A loop tryptophan, with a second tryptophan two places along the chain, is the landmark of this site on the ExoP galactose-binding-like domain-containing protein from Alteromonadaceae. The binder is a helical minibinder of 72 residues. All structures and binding effects described here come from computation, not experiment.

Target sequence: MLTRWCSLVVVLLVSNSAFGKQNETDANIHYFHEGLVISPWELSLNYGKNSIDENGYASTVRNSLVLRAVEGKNGNDAIQLKWKPKDIKTEWGGIDKNILTATLTNTGGFIDLSSVKENAAIALDIMVLSPPKELVDWTIESEWNWKQRASFPLKNVLKKLPKKEWITVPIPLKCFDGGSVNFSKITSIMQLSTEGKMEIVLGDIRLSALPEGIGC

Starting binder: MSFLEIAKSMQSLAHKMKYVLRKKGFSEETINEIISFFEEIIEFFEEYARKFKDPEEFLDYFEEQLKFIESL

A model of the two together, with the target as the first chain:
């Protein structure tokens, strides 16, 4: 597995400038920031093999989920994600639509969000290019344990956004109450999935204060 | 247990394995080699999850193929 230069992803190969910025940026608060995945967070599609390459590109096996580095608010500081489920050509057939996930996971340790659960949100800068037609889940996870997860349904939120316009979407931490997540030991802050077509652009992803009047 | 649950659980465990190996001081090259082996296994379960809900559904498919062969 080779890590190469990419304008958006500098995890294992860094310039002194990019490396210094990642080390100064608080990874407890900033996960994707100004085009960089903040170490020790890692961004991948369906884990591991679908990491972003030197050209700012990642794809699942059949291109059913594709990631591209793109221009955002300030140069190449965004990623475009496109879900397009494909027919499976093998004898078993079917549609490649489940498990298509863009994932931010910490492999350097836990983050502790327990003290701010009631007063903070995951703030997501997003532009919807093609709205979802199926359920969209934003999942968080603790202790690298899939059984310790909770999901927030984003479909209706994303359908209501104006197309081709940058919007900041808050996902209140308290809205993850229905799962078995240990907020003192968060290990994944984003597992974004849908089984239908959808196309979005993501900018900064970070922790923010919960805006007044925002509920589940 | 469904194939999807197995695949997702293995993805989470692979991240934990990467964390543990880093804490023990393994090089990134060695970590990537170890993780690459498990990534291939995870991809196998992901592929099954795209076609079959669980092992019982897969075994039903296999039995149907056998019955077809018996009818030749």
């Amino acid at each position: 597995m080779l890590t190469r230069w990419c304008s958006l992803v500098v995890v294992l190969l860094v310039s002194n400038s990019a490396f210094g910025k990642q080390n100064e940026t608080d990874a407890n608060i900033h996960y994707f920031h100004e085009g960089l995945v903040i170490s020790p967070w890692e961004l991948s599609l369906n884990y591991g093999k679908n990491s972003i390459d030197e050209n700012g590109y990642a794809s699942t096996v059949r291109n059913s989920l594709v990631l591209r580095a793109v221009e955002g608010k300030n140069g190449n500081d965004a990623i475009q994600l496109k879900w397009k489920p494909k027919d499976i050509k093998t004898e078993w057939g079917g549609i490649d639509k489940n498990i298509l996930t863009a994932t931010l996971t910490n492999t350097g340790g836990f983050i502790d969000l327990s003290s701010v659960k009631e007063n903070a949100a995951i703030a997501l800068d997003i532009m919807v290019l093609s709205p979802p037609k199926e359920l969209v889940d934003w999942t968080i996870e603790s202790e690298w344990n899939w059984k310790q997860r909770a999901s927030f349904p984003l479909k209706n939120v994303l359908k209501k956004l104006p197309k081709k316009e940058w919007i900041t979407v808050p996902i209140p931490l308290k809205c993850f109450d229905g799962g078995s997540v240990n907020f003192s030991k968060i290990t994944s802050i984003m597992q974004l999935s849908t089984e239908g077509k959808m196309e979005i652009v993501l900018g900064d992803i970070r922790l923010s204060a919960l805006p007044e009047g925002i509920g589940c | 247990m469904s194939f999807l649950e197995i695949a997702k659980s293995m993805q989470s465990l692979a991240h934990k394995m990467k964390y543990v190996l880093r804490k023990k001081g393994f090089s990134e090259e060695t970590i990537n080699e170890i993780i690459s082996f498990f990534e291939e296994i995870i991809e196998f379960f992901e592929e099954y999850a795209r076609k079959f809900k669980d092992p019982e559904e897969f075994l039903d498919y296999f039995e149907e193929q056998l019955k077809f062969i018996e009818s030749l």

The binder's first helix lies along those tryptophans, target W144 and W146, and reaches target E141, T107 and E42. Its second helix runs past target K49, R62 and W92, and both helices touch target Y47. Each step makes replacements in the working design, the best so far, and is compared with it.

## Step 1: positions 18, 48 and 51

K18Q+Y48V+K51I leaves predicted affinity about the same. Binder Q18 gives up the lysine's salt bridge to target E42 but hydrogen-bonds to target Y47, which may compensate. I51 stays against target W92, though it cannot keep the hydrogen bond to target T90. Binder Y48 only grazes W92, so valine has little to lose. The working design is unchanged.

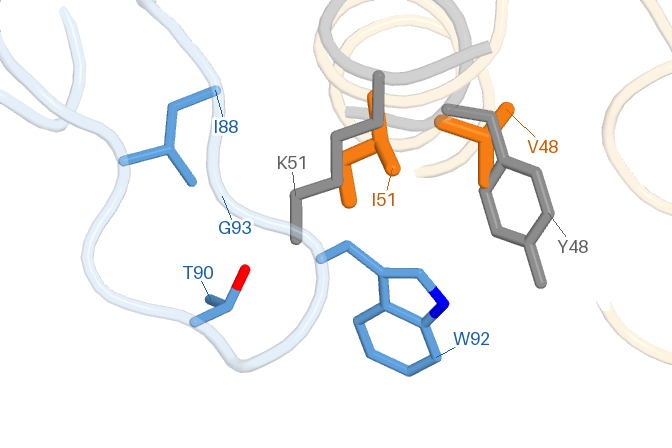
K51I and Y48V near target T90 and W92, with old side chains in gray, new ones in orange and target residues in blue. Here and below, any dashes link polar atoms that lie close in one sampled model; the text goes by what most predictions agree on, which may be fewer bonds.

## Step 2: positions 35 and 48

I35R+Y48I scores level with the working design. Binder I35 rests on target Y47, whereas neither R35 nor I48 holds a lasting contact with the target. The lost packing appears to matter little, and the replacements are not kept.

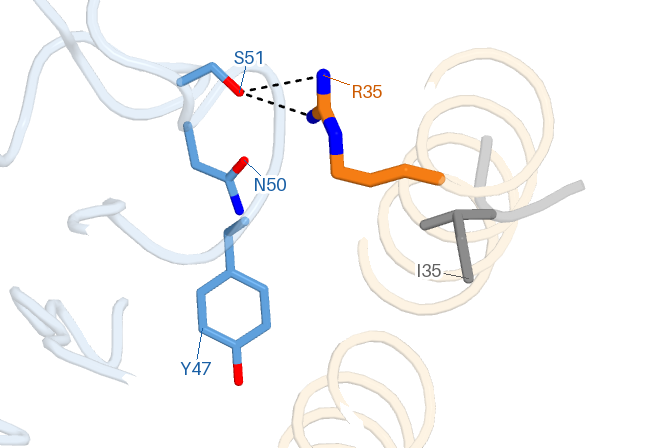
I35R beside target Y47, N50 and S51.

## Step 3: positions 16, 48 and 50

With K16E+Y48R+R50M, predicted binding is weaker. Binder M50 keeps the packing on target I88 but, being uncharged, loses the salt bridge to target D96. Binder E47 also loses its bridge to target R62. E16 still lies on target W144, although a carboxylate generally suits an aromatic face less well than lysine does. R48 makes no stable contact. These effects cannot be separated, and the variant is dropped.

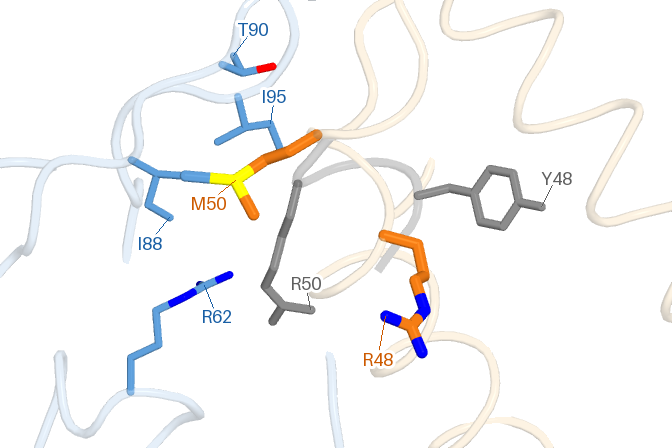
R50M and Y48R near target R62, I88 and T90, with the old binder laid onto the new pose.

## Step 4: positions 12, 19 and 35

Predicted affinity decreases sharply with S12D+Y19Q+I35W. The variant cannot be placed reliably, so only the old contacts offer clues. Binder S12 hydrogen-bonds to target E141 and nestles against target W144, N145 and W146, where aspartate would put one negative charge beside another. Glutamine removes the ring that binder Y19 lays over target T107, G108, G109 and W144, and W35 adds bulk near target Y47. Any of these could contribute.

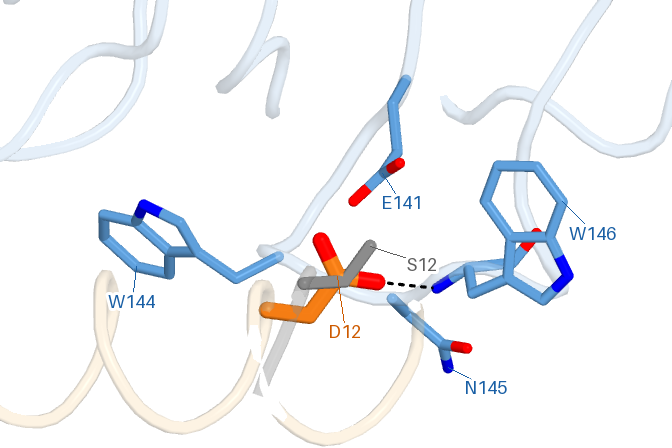
S12D among target E141, W144, N145 and W146.

## Step 5: positions 11, 12 and 28

Q11E+S12H+E28K scores far below the working design. Binder H12 still hydrogen-bonds to target E141, but no longer packs against target W144 or N145. The binder shifts, gaining contacts at target E91 and W92 while losing those of its L4 with target I99 and its E5 with target R149. E11 remains on target Y47, and position 28 stays out of contact. A plausible reading is that histidine is too large for the serine's place.

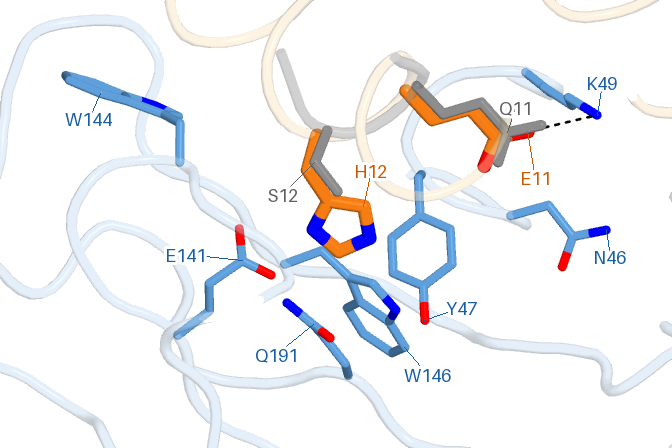
S12H and Q11E near target Y47, E141, W144 and W146, with the old binder laid onto the new pose.

## Step 6: positions 13, 19 and 40

For L13R+Y19D+E40D, predicted binding is much weaker, and no dependable binding mode emerges. Binder L13 only brushes target W144 and E40 has no regular partner, which makes Y19D the leading suspect. A short, charged aspartate is a poor substitute for a ring covering the target's glycine loop. Arginine at 13 might also disturb the binder's own packing.

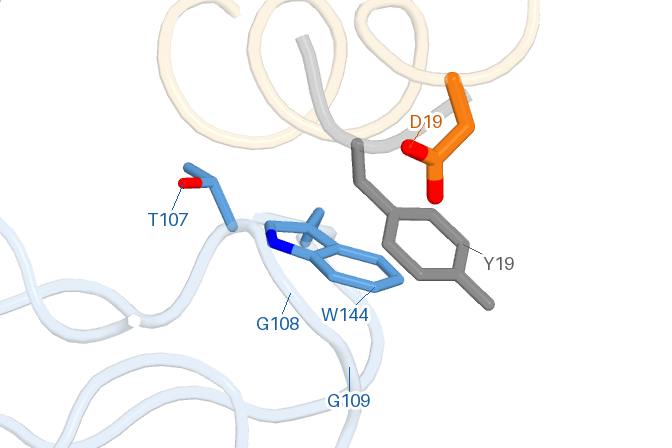
Y19D by target T107, G108, G109 and W144, with the variant laid onto the earlier design's pose.

## Step 7: positions 5 and 19

Predicted affinity decreases with E5I+Y19W. Binder I5 can form neither the glutamate's hydrogen bond to target W146 nor its salt bridge to target R149. W19 keeps most of the tyrosine's footprint but misses target G109, and the second helix loses contacts with target W92, N98 and I99. A larger ring can evidently be accommodated at 19, but this pair brings no benefit.

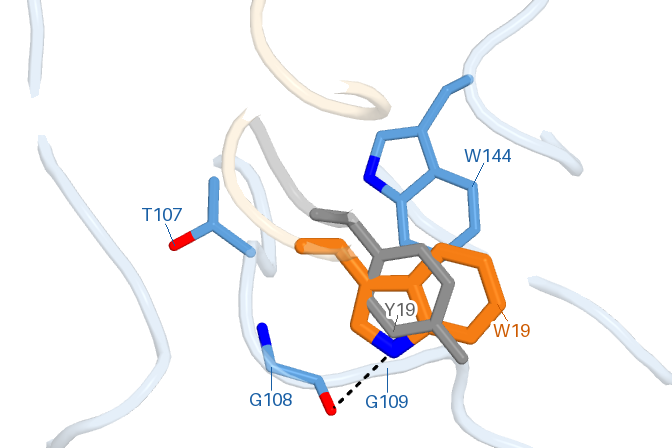
Y19W against target T107, G108, G109 and W144.

## Step 8: positions 12 and 19

S12V+Y19Q makes predicted binding far weaker, leaving the binder's placement uncertain. Valine has no hydroxyl to offer target E141, and its branched shape may crowd the tryptophan loop. Glutamine again takes away the broad surface of binder Y19. As in step 4, both positions change together, so the cost cannot be divided between them.

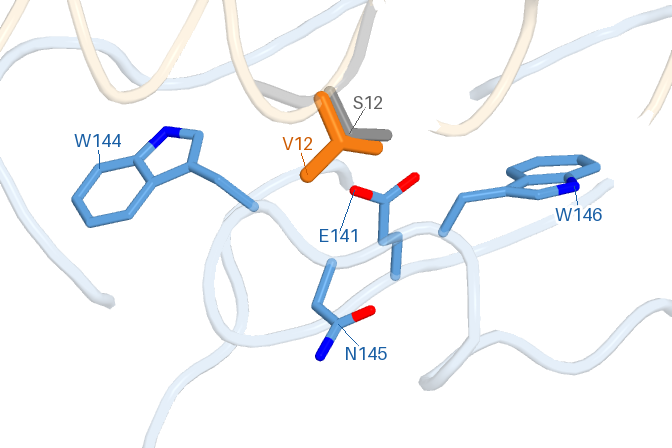
S12V by target E141, W144, N145 and W146, with the variant laid onto the earlier design's pose.

## Step 9: positions 13, 15 and 19

L13V+H15F+Y19N scores well below the working design, with no trustworthy model of the complex. Binder H15 sits among target Y47, T105, T107 and W144, where phenylalanine would add bulk and remove polarity. Asparagine is probably too small to cover the patch under binder Y19. V13 changes a residue with only marginal target contact.

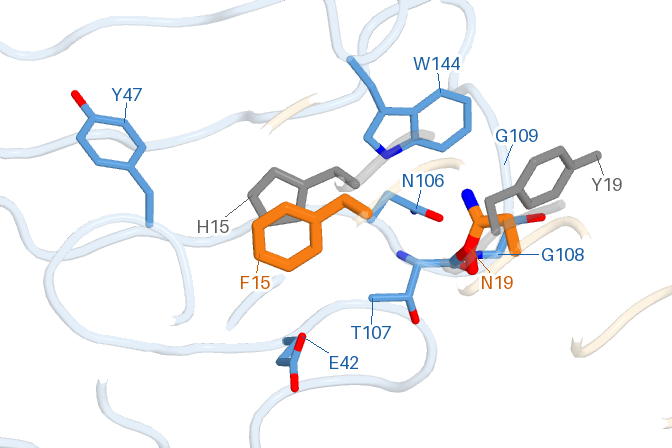
H15F and Y19N near target Y47, T107, G108, G109 and W144.

## Step 10: positions 18 and 28

K18R+E28S brings a large decrease in predicted affinity. Binder R18 still touches target T107 but loses the salt bridge to target E42, despite keeping its charge. That bridge also disappears in step 1 with no net cost, and position 28 has no lasting target contact before or after. The contacts therefore do not explain a drop this large.

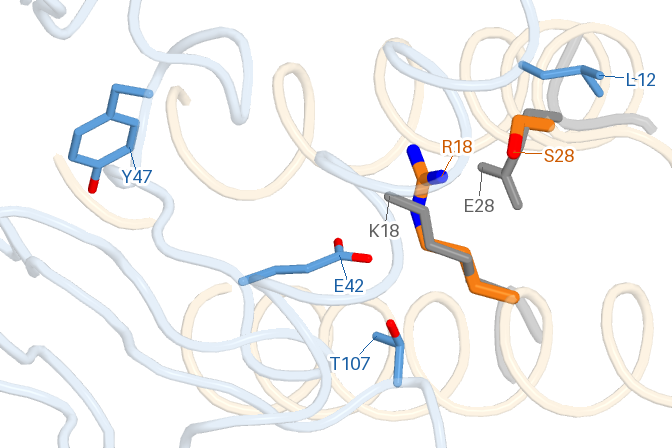
K18R and E28S, shown with target E42, Y47 and T107.

## Step 11: positions 19 and 46

Y19R+E46Q gives weaker predicted binding. Binder R19 covers the same target residues as tyrosine and adds a hydrogen bond to the backbone of target G108. However, the binder shifts: Q46 moves from target I99 to Y47, S12 leaves target N145, and E47 loses its bridge to target R62. Matching the tyrosine's partners does not ensure an equal fit, though either replacement could cause the shift. The starting binder remains the working design.

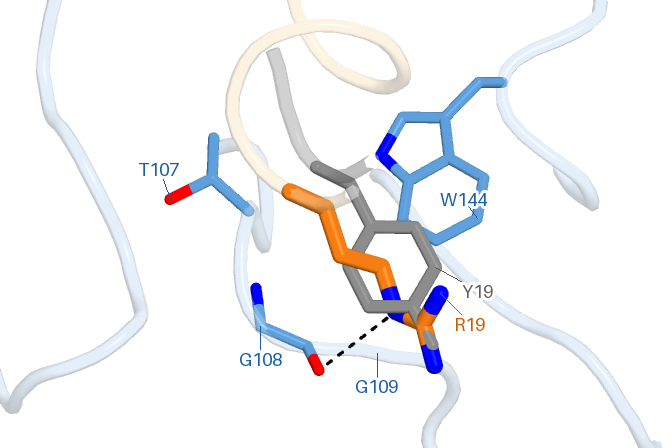
Y19R over target T107, G108, G109 and W144.

## Step 12: positions 5 and 39

Predicted affinity increases with E5D+E39L. Binder E39 packs against target Y47 and K49, while L39 settles on target G48 and K49. Leucine plausibly suits this surface of glycine backbone and lysine methylenes better than a carboxylate does. The shorter D5 loses the links to target W146 and R149, so those seem dispensable and may not explain step 7. Binder A49 and R50 gain backbone hydrogen bonds to target W92 and E91, while contacts with target I99 and the bridge to R62 lapse. Neither replacement is tested alone, and both enter the working design.

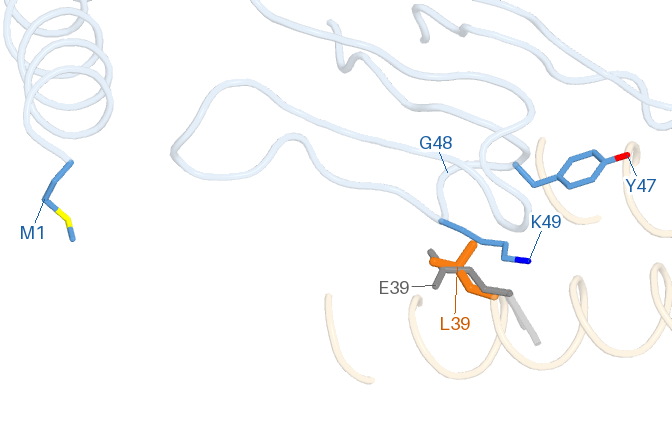
E39L beside target Y47, G48 and K49.

## Step 13: positions 11 and 12

Q11K+S12M scores far below the new working design. Binder K11 moves the glutamine's hydrogen bond from the backbone of target Y47 to that of N46. M12 loses the hydrogen bond to target E141 and extends toward Y47. Every replacement of S12 so far is larger than serine and accompanies a steep predicted loss, which suggests limited room, although none is tested alone.

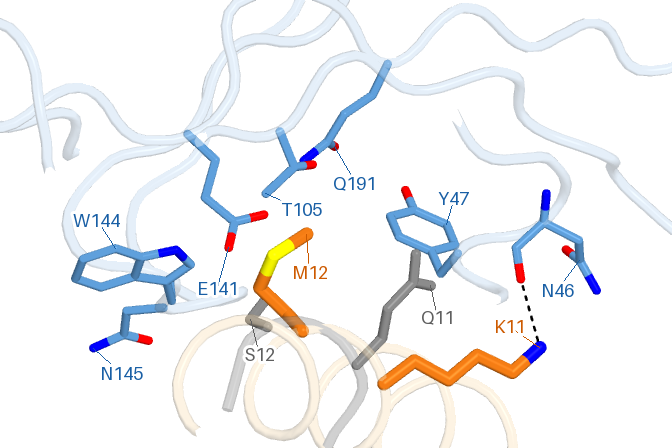
S12M and Q11K near target N46, Y47, E141 and W144.

## Step 14: positions 4, 8 and 15

With L4E+K8G+H15N, predicted binding is stronger. Binder N15 keeps the histidine's contacts with target T105 and T107 and adds target W144. E4 packs on target I99, where L4 only skims target Y47 and D96. G8 gives up the lysine's packing on target Y47 and W146 and its hydrogen bond to target T101. The binder shifts, so that D5 hydrogen-bonds to target W146 and S12 to that residue's backbone. Smaller residues at 8 and 15 may let the helix seat better, but the credit belongs to the set, which is carried forward.

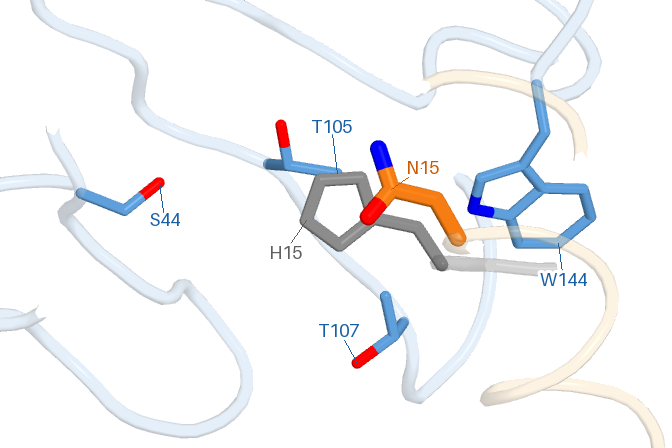
H15N among target S44, T105, T107 and W144.

## Step 15: positions 5, 22 and 47

D5W+R22N+E47F decreases predicted affinity greatly. Binder W5 trades the hydrogen bond to target W146 for packing on W146 and K147, and the binder moves. N22 is short and uncharged, and loses the arginine's salt bridge to target E42 and hydrogen bond to target T107. F47 loses the bridge to target R62, which the working design has regained. Step 12 improves without that bridge, so R22N or D5W is the likelier cause.

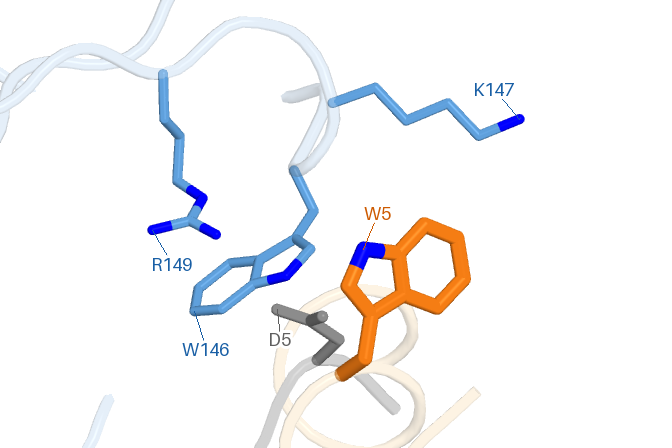
D5W beside target W146, K147 and R149.

## Step 16: positions 43, 47 and 50

Predicted binding holds about steady with E43D+E47K+R50H. Binder D43 exchanges a salt bridge to target K49 for a hydrogen bond to its backbone. K47 loses the bridge to target R62 and lies on target V61. H50 leaves target W92 for I88, with a backbone hydrogen bond to target E91. The binder shifts, and the new contacts seem to offset the old. These replacements are not kept.

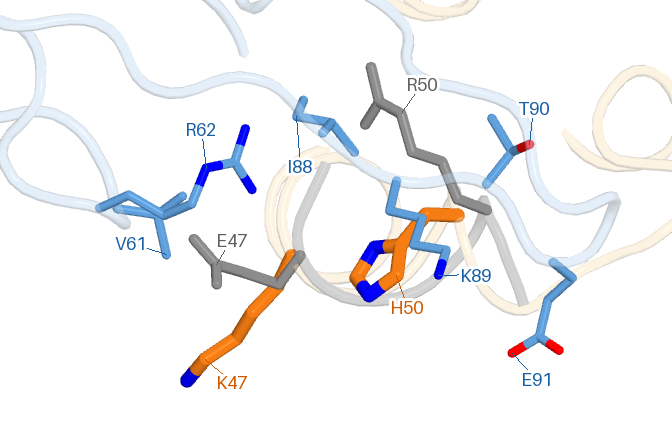
R50H and E47K near target V61, R62, I88 and E91, with the old binder laid onto the new pose.

## What the predictions favor

The best design comes from step 14 and carries L4E+E5D+K8G+H15N+E39L. It scores far above the starting binder, and its interface is predicted with confidence.

Final binder: MSFEDIAGSMQSLANKMKYVLRKKGFSEETINEIISFFLEIIEFFEEYARKFKDPEEFLDYFEEQLKFIESL

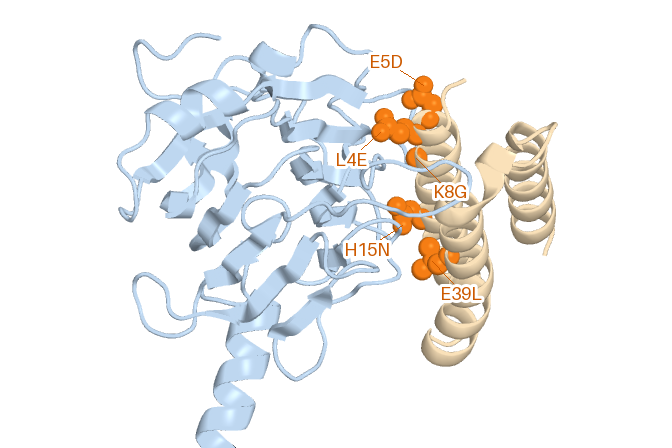
The final complex, with the target in pale blue, the binder in pale orange and side chains that differ from the start as orange spheres.

Because every step combines replacements, the preferences at single positions are inferences. The binder's first helix appears to carry the interface. The predictions favor a small hydrogen-bonding serine at 12, between target E141 and the tryptophan loop, and tyrosine at 19, across target T107, G108, G109 and W144. They favor keeping K18 and R22 facing target E42, and Q11 on target Y47. The best design also has a compact asparagine at 15, glycine at 8, glutamate at 4 against target I99, and aspartate at 5 hydrogen-bonding to target W146.

On the second helix, the predictions favor leucine at 39 against target G48 and K49. Binder positions 35, 43, 47, 48, 50 and 51 each accept some change, and the salt bridges to target K49 and R62 appear replaceable.

The changes to avoid are larger side chains at binder position 12, small polar residues at 19, and probably arginine at 18 or asparagine at 22. Even tryptophan and arginine at 19, which cover much of the tyrosine's patch, appear only in designs with weaker predicted binding.